Q: The target is a gamma-glutamylcyclotransferase family protein from Seleniivibrio: MKKIFVYGSLMSGLDTDGNMNGAKLVHADCRTLHKYAMYIYEDYPFIFEGRSNYQIKGELYEVPADVLKHLDAYEGDFYFRKLAEIECGEETVSAFVYFGRGHFFGMKEVKGGDYRAFRGKDGN

The starting minibinder is: MNLIQKKVYIVFQRFMELRSGEGPFEELADALVDALDEIAENRRFSREERRRAARNILDVMPEIIAGVAPEHRGRVEELNRRAQRIMRELQ

All structures and effects here are computed, with none measured by experiment.

Assume Val8Leu were introduced into the binder. Is binding predicted to drop?

A: Yes, it's predicted to drop sharply. Val8, in the binder's first helix, rests against the target's Tyr41. With leucine, no reliable complex emerges, perhaps because the longer side chain doesn't fit there.

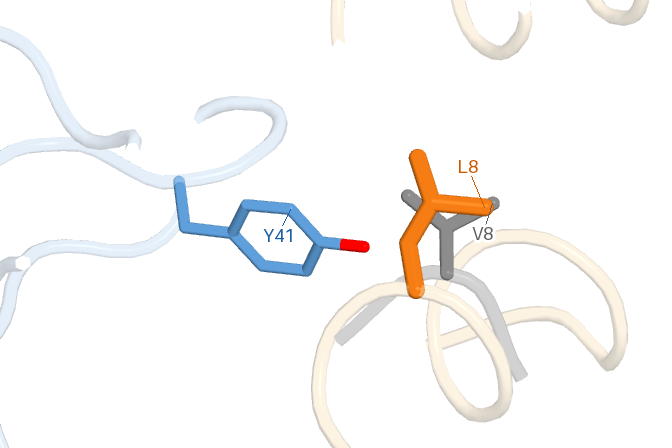
Val8Leu near the target's Tyr41, with the old side chain gray, the new one orange and target residues blue. Throughout, dashed lines are the polar contacts of just the one model drawn; the description keeps to bonds found in a majority of the models.

Q: I only have budget for variants predicted to improve binding. Does Met1Ile qualify?

A: It doesn't; predicted binding goes down. Met1, in the binder's N-terminal loop, lies against the target's Tyr41, Tyr44 and Phe78. Isoleucine trades Tyr41 for Phe46, which the binder's Tyr9 stops touching. A flexible, unbranched chain may suit this aromatic cluster better.

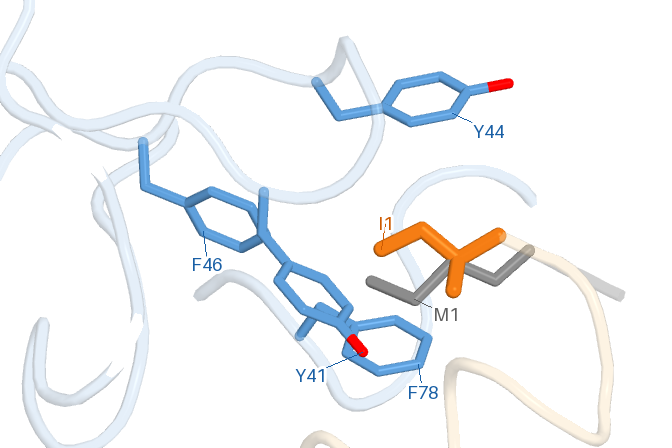
Met1Ile with the target's Tyr41, Tyr44, Phe46 and Phe78.

Q: Could Phe15Met give the binder a tighter predicted hold?

A: No, the modelled hold is looser. Both side chains at this first-helix position lean on the target's Phe105, so the contacts don't explain the decline.

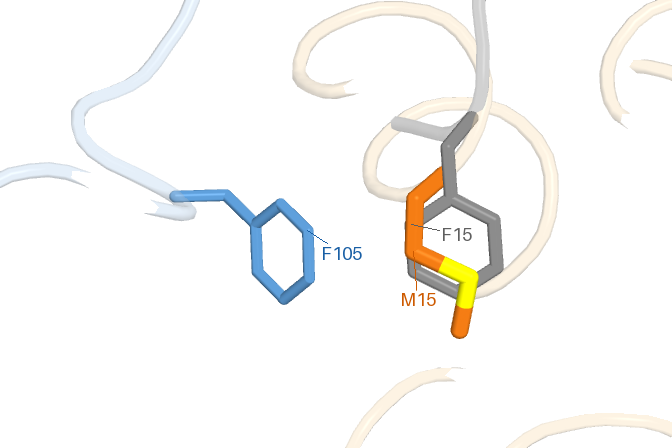
Phe15Met beside the target's Phe105.

Q: What's the verdict on Met1Val?

A: Unfavourable, with much weaker predicted binding. Methionine's packing against the target's Tyr41, Tyr44 and Phe78 gives way to an uncertain placement of the whole binder. Valine is branched like isoleucine and shorter still, so it may struggle to span those rings.

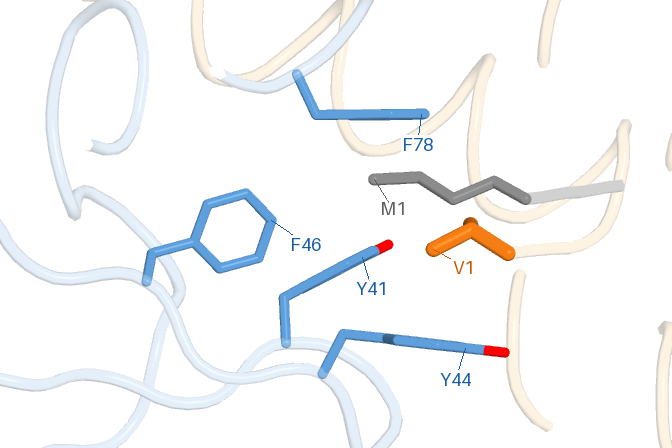
Met1Val with the target's Tyr41, Tyr44, Phe46 and Phe78.

Q: If the binder carried Val8Met, would its predicted binding get stronger?

A: No, it's expected to weaken greatly. As with leucine, no dependable bound arrangement appears. Methionine is hydrophobic and flexible, so the likely trouble is size: the space beside the target's Tyr41 seems to suit compact valine.

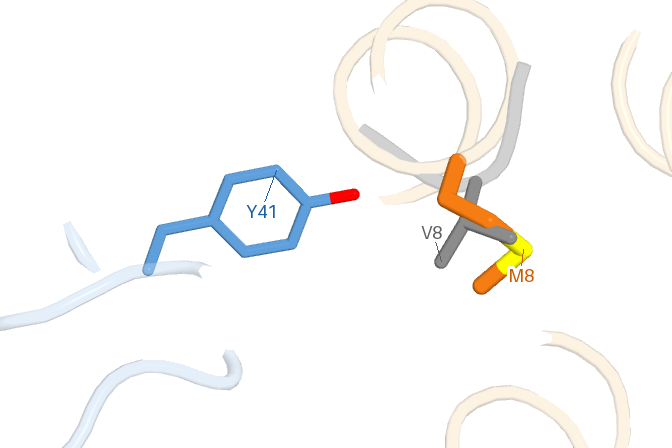
Val8Met beside the target's Tyr41.

Q: Would Asn56Arg hurt how this binder is predicted to stick?

A: Yes, it's predicted to hurt. Asn56, in the third helix, hydrogen-bonds to the target's Glu42. Arginine packs against that glutamate and forms a salt bridge, but the binder's Arg52, already paired with it, loses its own packing there. The arginines may compete for the same partner.

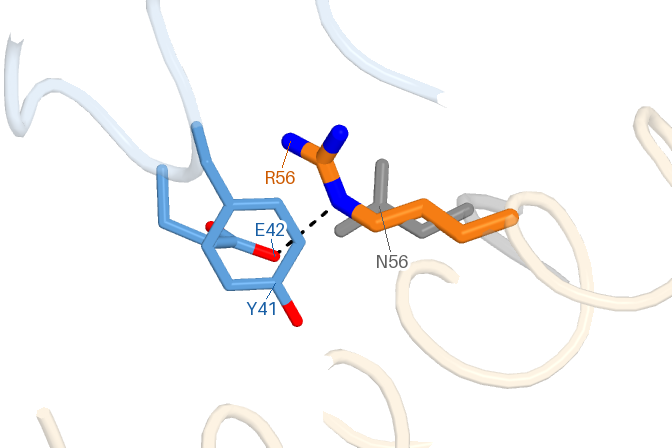
Asn56Arg with the target's Tyr41 and Glu42.

Q: Suppose Phe15Glu goes in. Is binding predicted to fall?

A: Yes, it's predicted to fall steeply, leaving no trustworthy complex. A ring that meets the target's Phe105 becomes a carboxylate, which is probably costly to shield from water against a nonpolar surface.

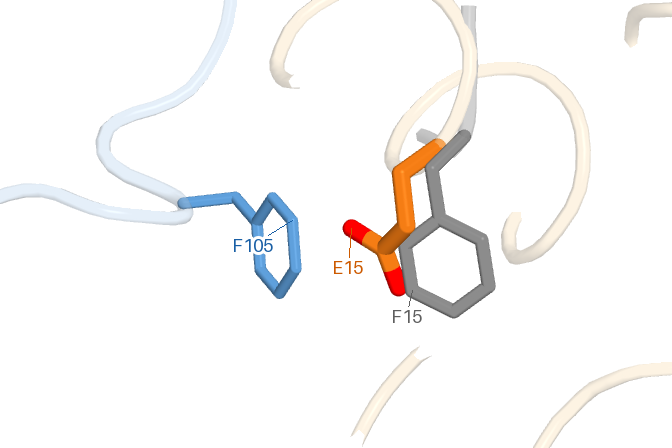
Phe15Glu near the target's Phe105, with the variant laid onto the earlier design's pose.

Q: Does Phe15Leu earn a place in a budget reserved for predicted improvements?

A: It doesn't; computed binding goes far down, and the binder's position becomes uncertain. Leucine is nonpolar like the phenylalanine it replaces, so hydrophobicity alone appears insufficient beside the target's Phe105.

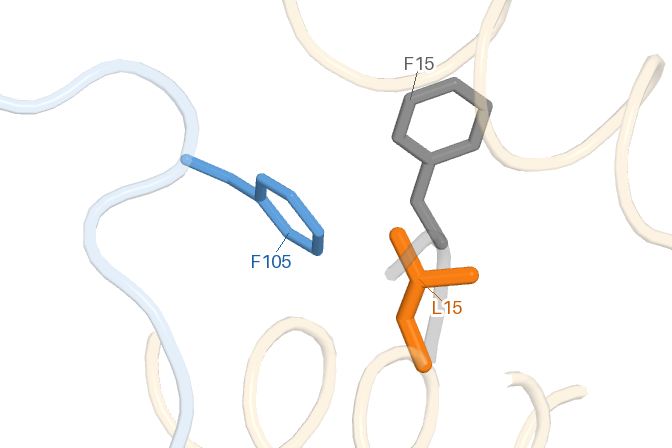
Phe15Leu beside the target's Phe105.

Q: Could Val60Tyr tighten the modelled grip?

A: No, the predicted grip loosens. Val60, in the third helix, sits against the target's Phe105, whereas tyrosine only grazes Phe105 and Gly106. The larger ring apparently can't settle where valine does.

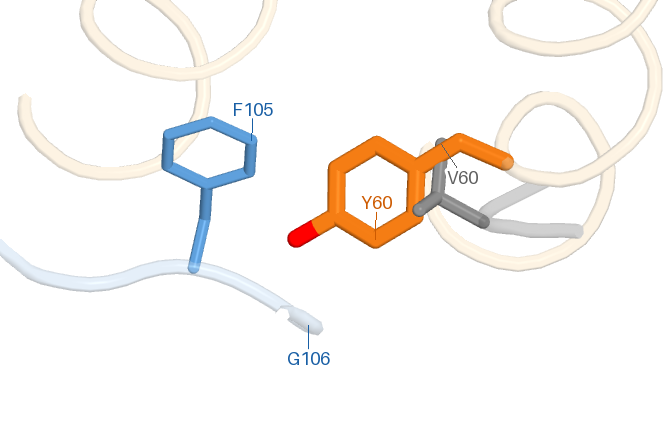
Val60Tyr with the target's Phe105 and Gly106.

Q: What's the verdict on Tyr9Leu?

A: Favourable: predicted binding improves greatly. Tyr9, in the first helix, contacts the target's Tyr41, Phe46, Phe78 and Met107, while leucine keeps just Tyr41 and Phe78. The binder's Ile10 now reaches Phe78 and Met1 leaves it, and Gln13 loses its hydrogen bond to the backbone of the target's His103. The smaller side chain may let the helix seat more comfortably despite touching less. This becomes the best design so far.

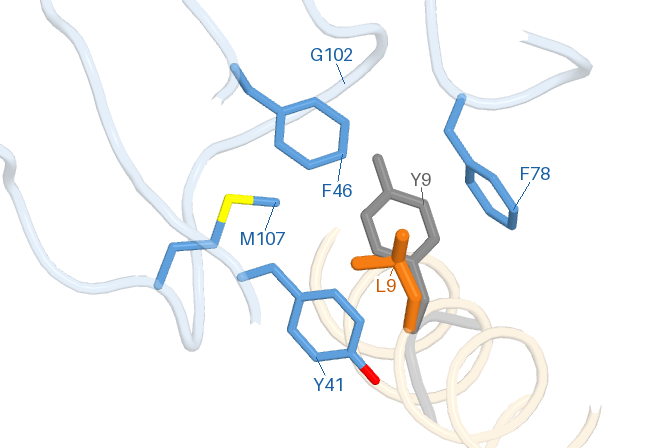
Tyr9Leu with the target's Tyr41, Phe46, Phe78, Gly102 and Met107.

Q: With Leu9 kept, would Phe15Leu make predicted binding stronger?

A: No, it's expected to weaken substantially. Leucine does contact the target's Phe105 here, as phenylalanine does, but the binder's Val8 comes away from the target's Tyr41. Leucine's branched shape may disturb how the helix lies, though Met1 regains the target's Phe78 and Gln13 its hydrogen bond.

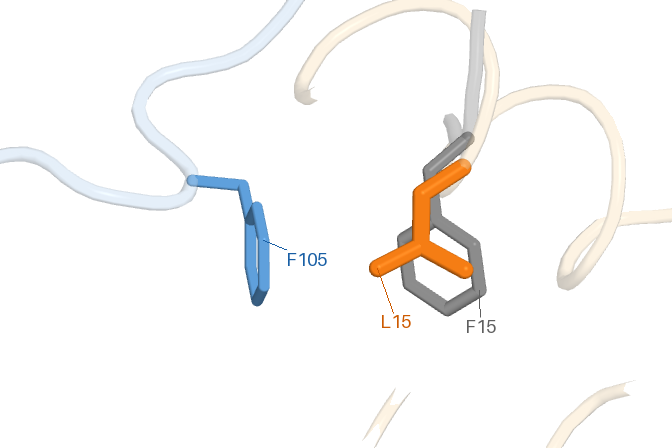
Phe15Leu in the Leu9 binder, beside the target's Phe105.

Q: Would Gln13Gly hurt predicted binding?

A: No, the prediction shows no real effect. In the best design so far, Gln13 of the first helix touches the target's Phe78. Glycine makes no lasting contact, while the binder's Arg52 gains a salt bridge to the target's Asp43. The glutamine seems dispensable here, but with nothing gained overall, it stays.

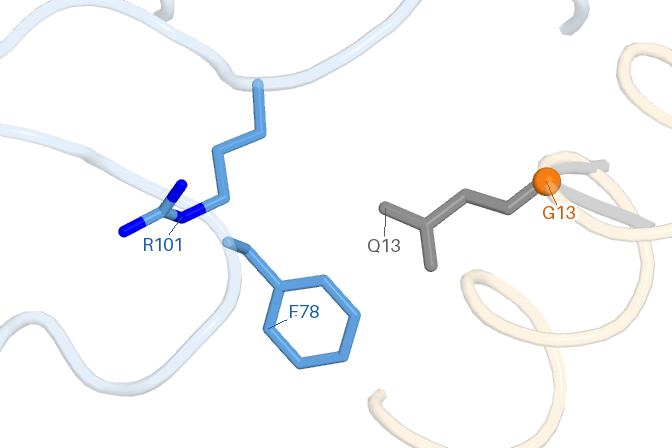
Gln13Gly with the target's Phe78 and Arg101.

Q: Assume Gln5Glu were introduced. Is binding predicted to drop?

A: Yes, it's predicted to drop heavily, with no convincing bound structure. Gln5, early in the first helix, has a backbone hydrogen bond with the target's Tyr41 and lies against Glu42. Glutamate keeps the shape but loses the amide's hydrogen-bond donor and brings a negative charge that Glu42 probably repels.

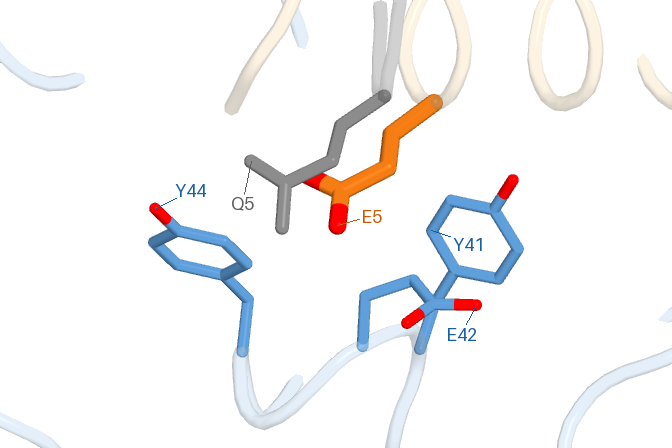
Gln5Glu with the target's Tyr41, Glu42 and Tyr44.

Q: On my budget, only predicted gains count. Does Met16Gly qualify?

A: It qualifies; predicted binding goes up. Met16, in the first helix, presses on the target's His103 and Phe105, which glycine hardly touches. However, the binder's Gln13 now hydrogen-bonds to the His103 backbone, Glu22 also bonds to His103, and Ile64 meets Phe105, though Gln5 loses its packing on the target's Glu42. Removing the side chain may give the His103 loop room to approach. Gly16 joins Leu9 in the best design so far.

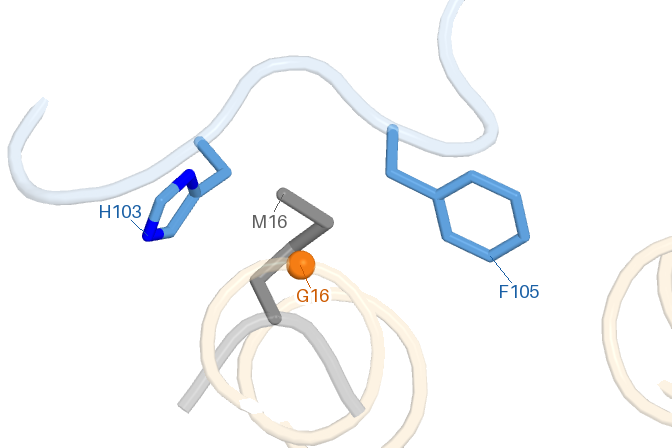
Met16Gly with the target's His103 and Phe105.

Q: Could Met1Asp give a tighter predicted hold?

A: No, the modelled hold is far looser. Met1 here packs against the target's Tyr41 and Tyr44 and has a backbone hydrogen bond with Tyr44. Aspartate merely brushes Tyr44, and the bond between the binder's Glu22 and the target's His103 also disappears. A short, charged side chain seems a poor match for these rings.

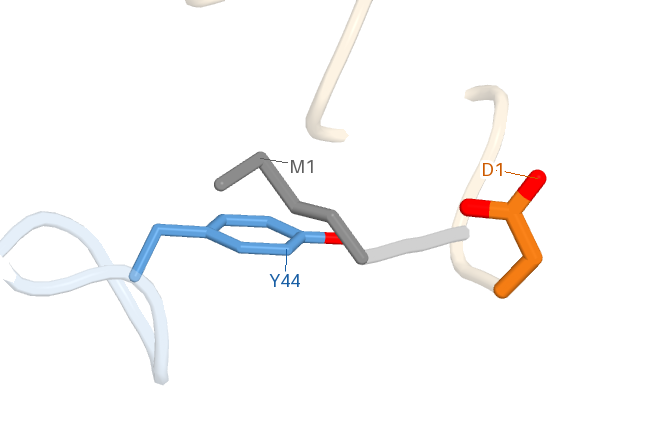
Met1Asp near the target's Tyr44, with the old binder laid onto the new pose.

Q: What's the verdict on Phe15Met with Leu9 and Gly16 in place?

A: Favourable, with stronger predicted binding. Methionine keeps the contact with the target's Phe105. Further away, the binder's Met1 regains the target's Phe78, and Gln5 packs against and hydrogen-bonds to Glu42. The same mutation lowers predicted binding in the starting binder, so its value depends on context. Methionine may adapt better to the altered seating of the helix, but the separate roles of Leu9 and Gly16 in this are unresolved. The best design so far now includes Met15.

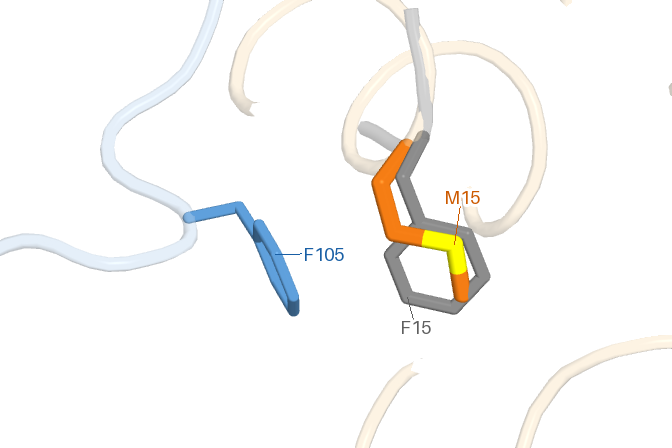
Phe15Met in the Leu9, Gly16 binder, beside the target's Phe105.

Q: If this binder carried Val8Leu, would its predicted binding get stronger?

A: No, it's expected to weaken greatly. Leucine only skims the target's Tyr41, where valine packs well. The binder's Met1 also loses the target's Phe78, and Gln5 loses Glu42. This fits the idea that extra bulk at position 8 pushes this end of the helix away.

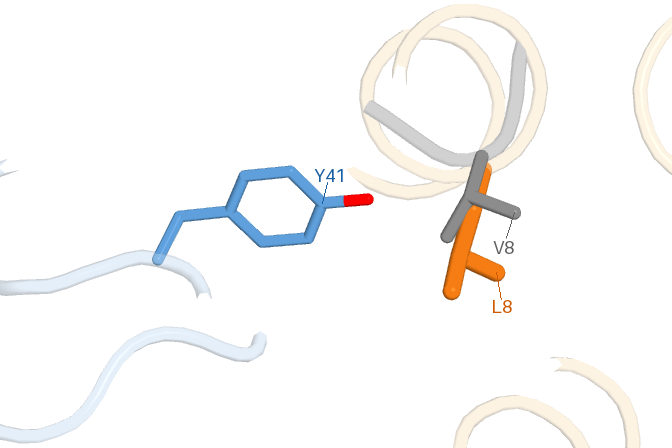
Val8Leu in the Leu9, Met15, Gly16 binder, beside the target's Tyr41.

Q: Would Ser20Ala hurt how it sticks in the predictions?

A: No, predicted binding is about the same. Serine and alanine, at the far end of the first helix, both make only glancing contact with the target's His103. The hydroxyl seems to matter little, and Ser20 stays.

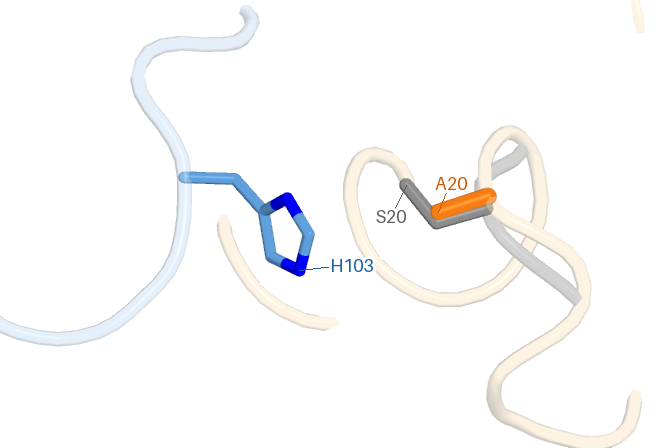
Ser20Ala near the target's His103.

Q: Suppose Leu9Ile is introduced. Is binding predicted to fall?

A: Yes, it's predicted to fall. Isoleucine keeps leucine's contacts with the target's Tyr41 and Phe78 and adds Phe46 and Met107, but the binder's Arg52 loses its salt bridge to the target's Glu42. Tyrosine reaches the same extra residues and also trails leucine, suggesting that fit matters more here than broad contact.

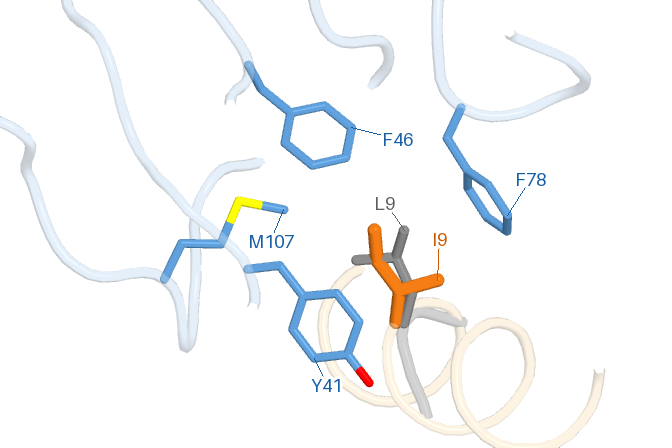
Leu9Ile with the target's Tyr41, Phe46, Phe78 and Met107.

Q: Which design is best overall?

A: The one combining Tyr9Leu, Met16Gly and Phe15Met, which has a confidently modelled interface and is predicted to bind far better than the starting binder. Its sequence is: MNLIQKKVLIVFQRMGELRSGEGPFEELADALVDALDEIAENRRFSREERRRAARNILDVMPEIIAGVAPEHRGRVEELNRRAQRIMRELQ

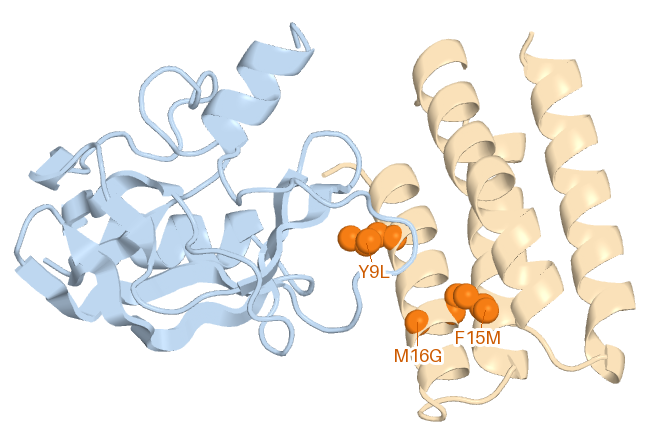
The final complex, with the target pale blue, the binder pale orange and side chains that differ from the start as orange spheres.

Q: What does this target want from a binder?

A: The predictions favor nonpolar side chains of well-matched shape against two aromatic patches. Around the target's Tyr41, Tyr44 and Phe78, they favor long, flexible methionine at binder position 1, compact valine at 8 and leucine at 9, supported by Lys6 and Ile10. The binder's Phe12 spans from the target's Tyr41 to Phe105, although no mutation tests it.

At the target's Phe105, they favor valine at binder position 60 and methionine at 15, the latter only with Leu9 and Gly16 present. The binder's Arg19, Glu63 and Ile64 add packing. Glycine at 16 appears to leave room for Gln13 and Glu22 to hydrogen-bond with the target's His103. The target's Glu42 is best served by neutral amides at binder positions 5 and 56, with Arg52 supplying the salt bridge.

The predictions argue against acidic residues at binder positions 1, 5 and 15, isoleucine or valine at 1, larger side chains at 8 and 60, tyrosine or isoleucine at 9, leucine at 15 and arginine at 56. Touching more of the target is no guarantee of better predicted binding, and a mutation's effect can reverse once other positions change.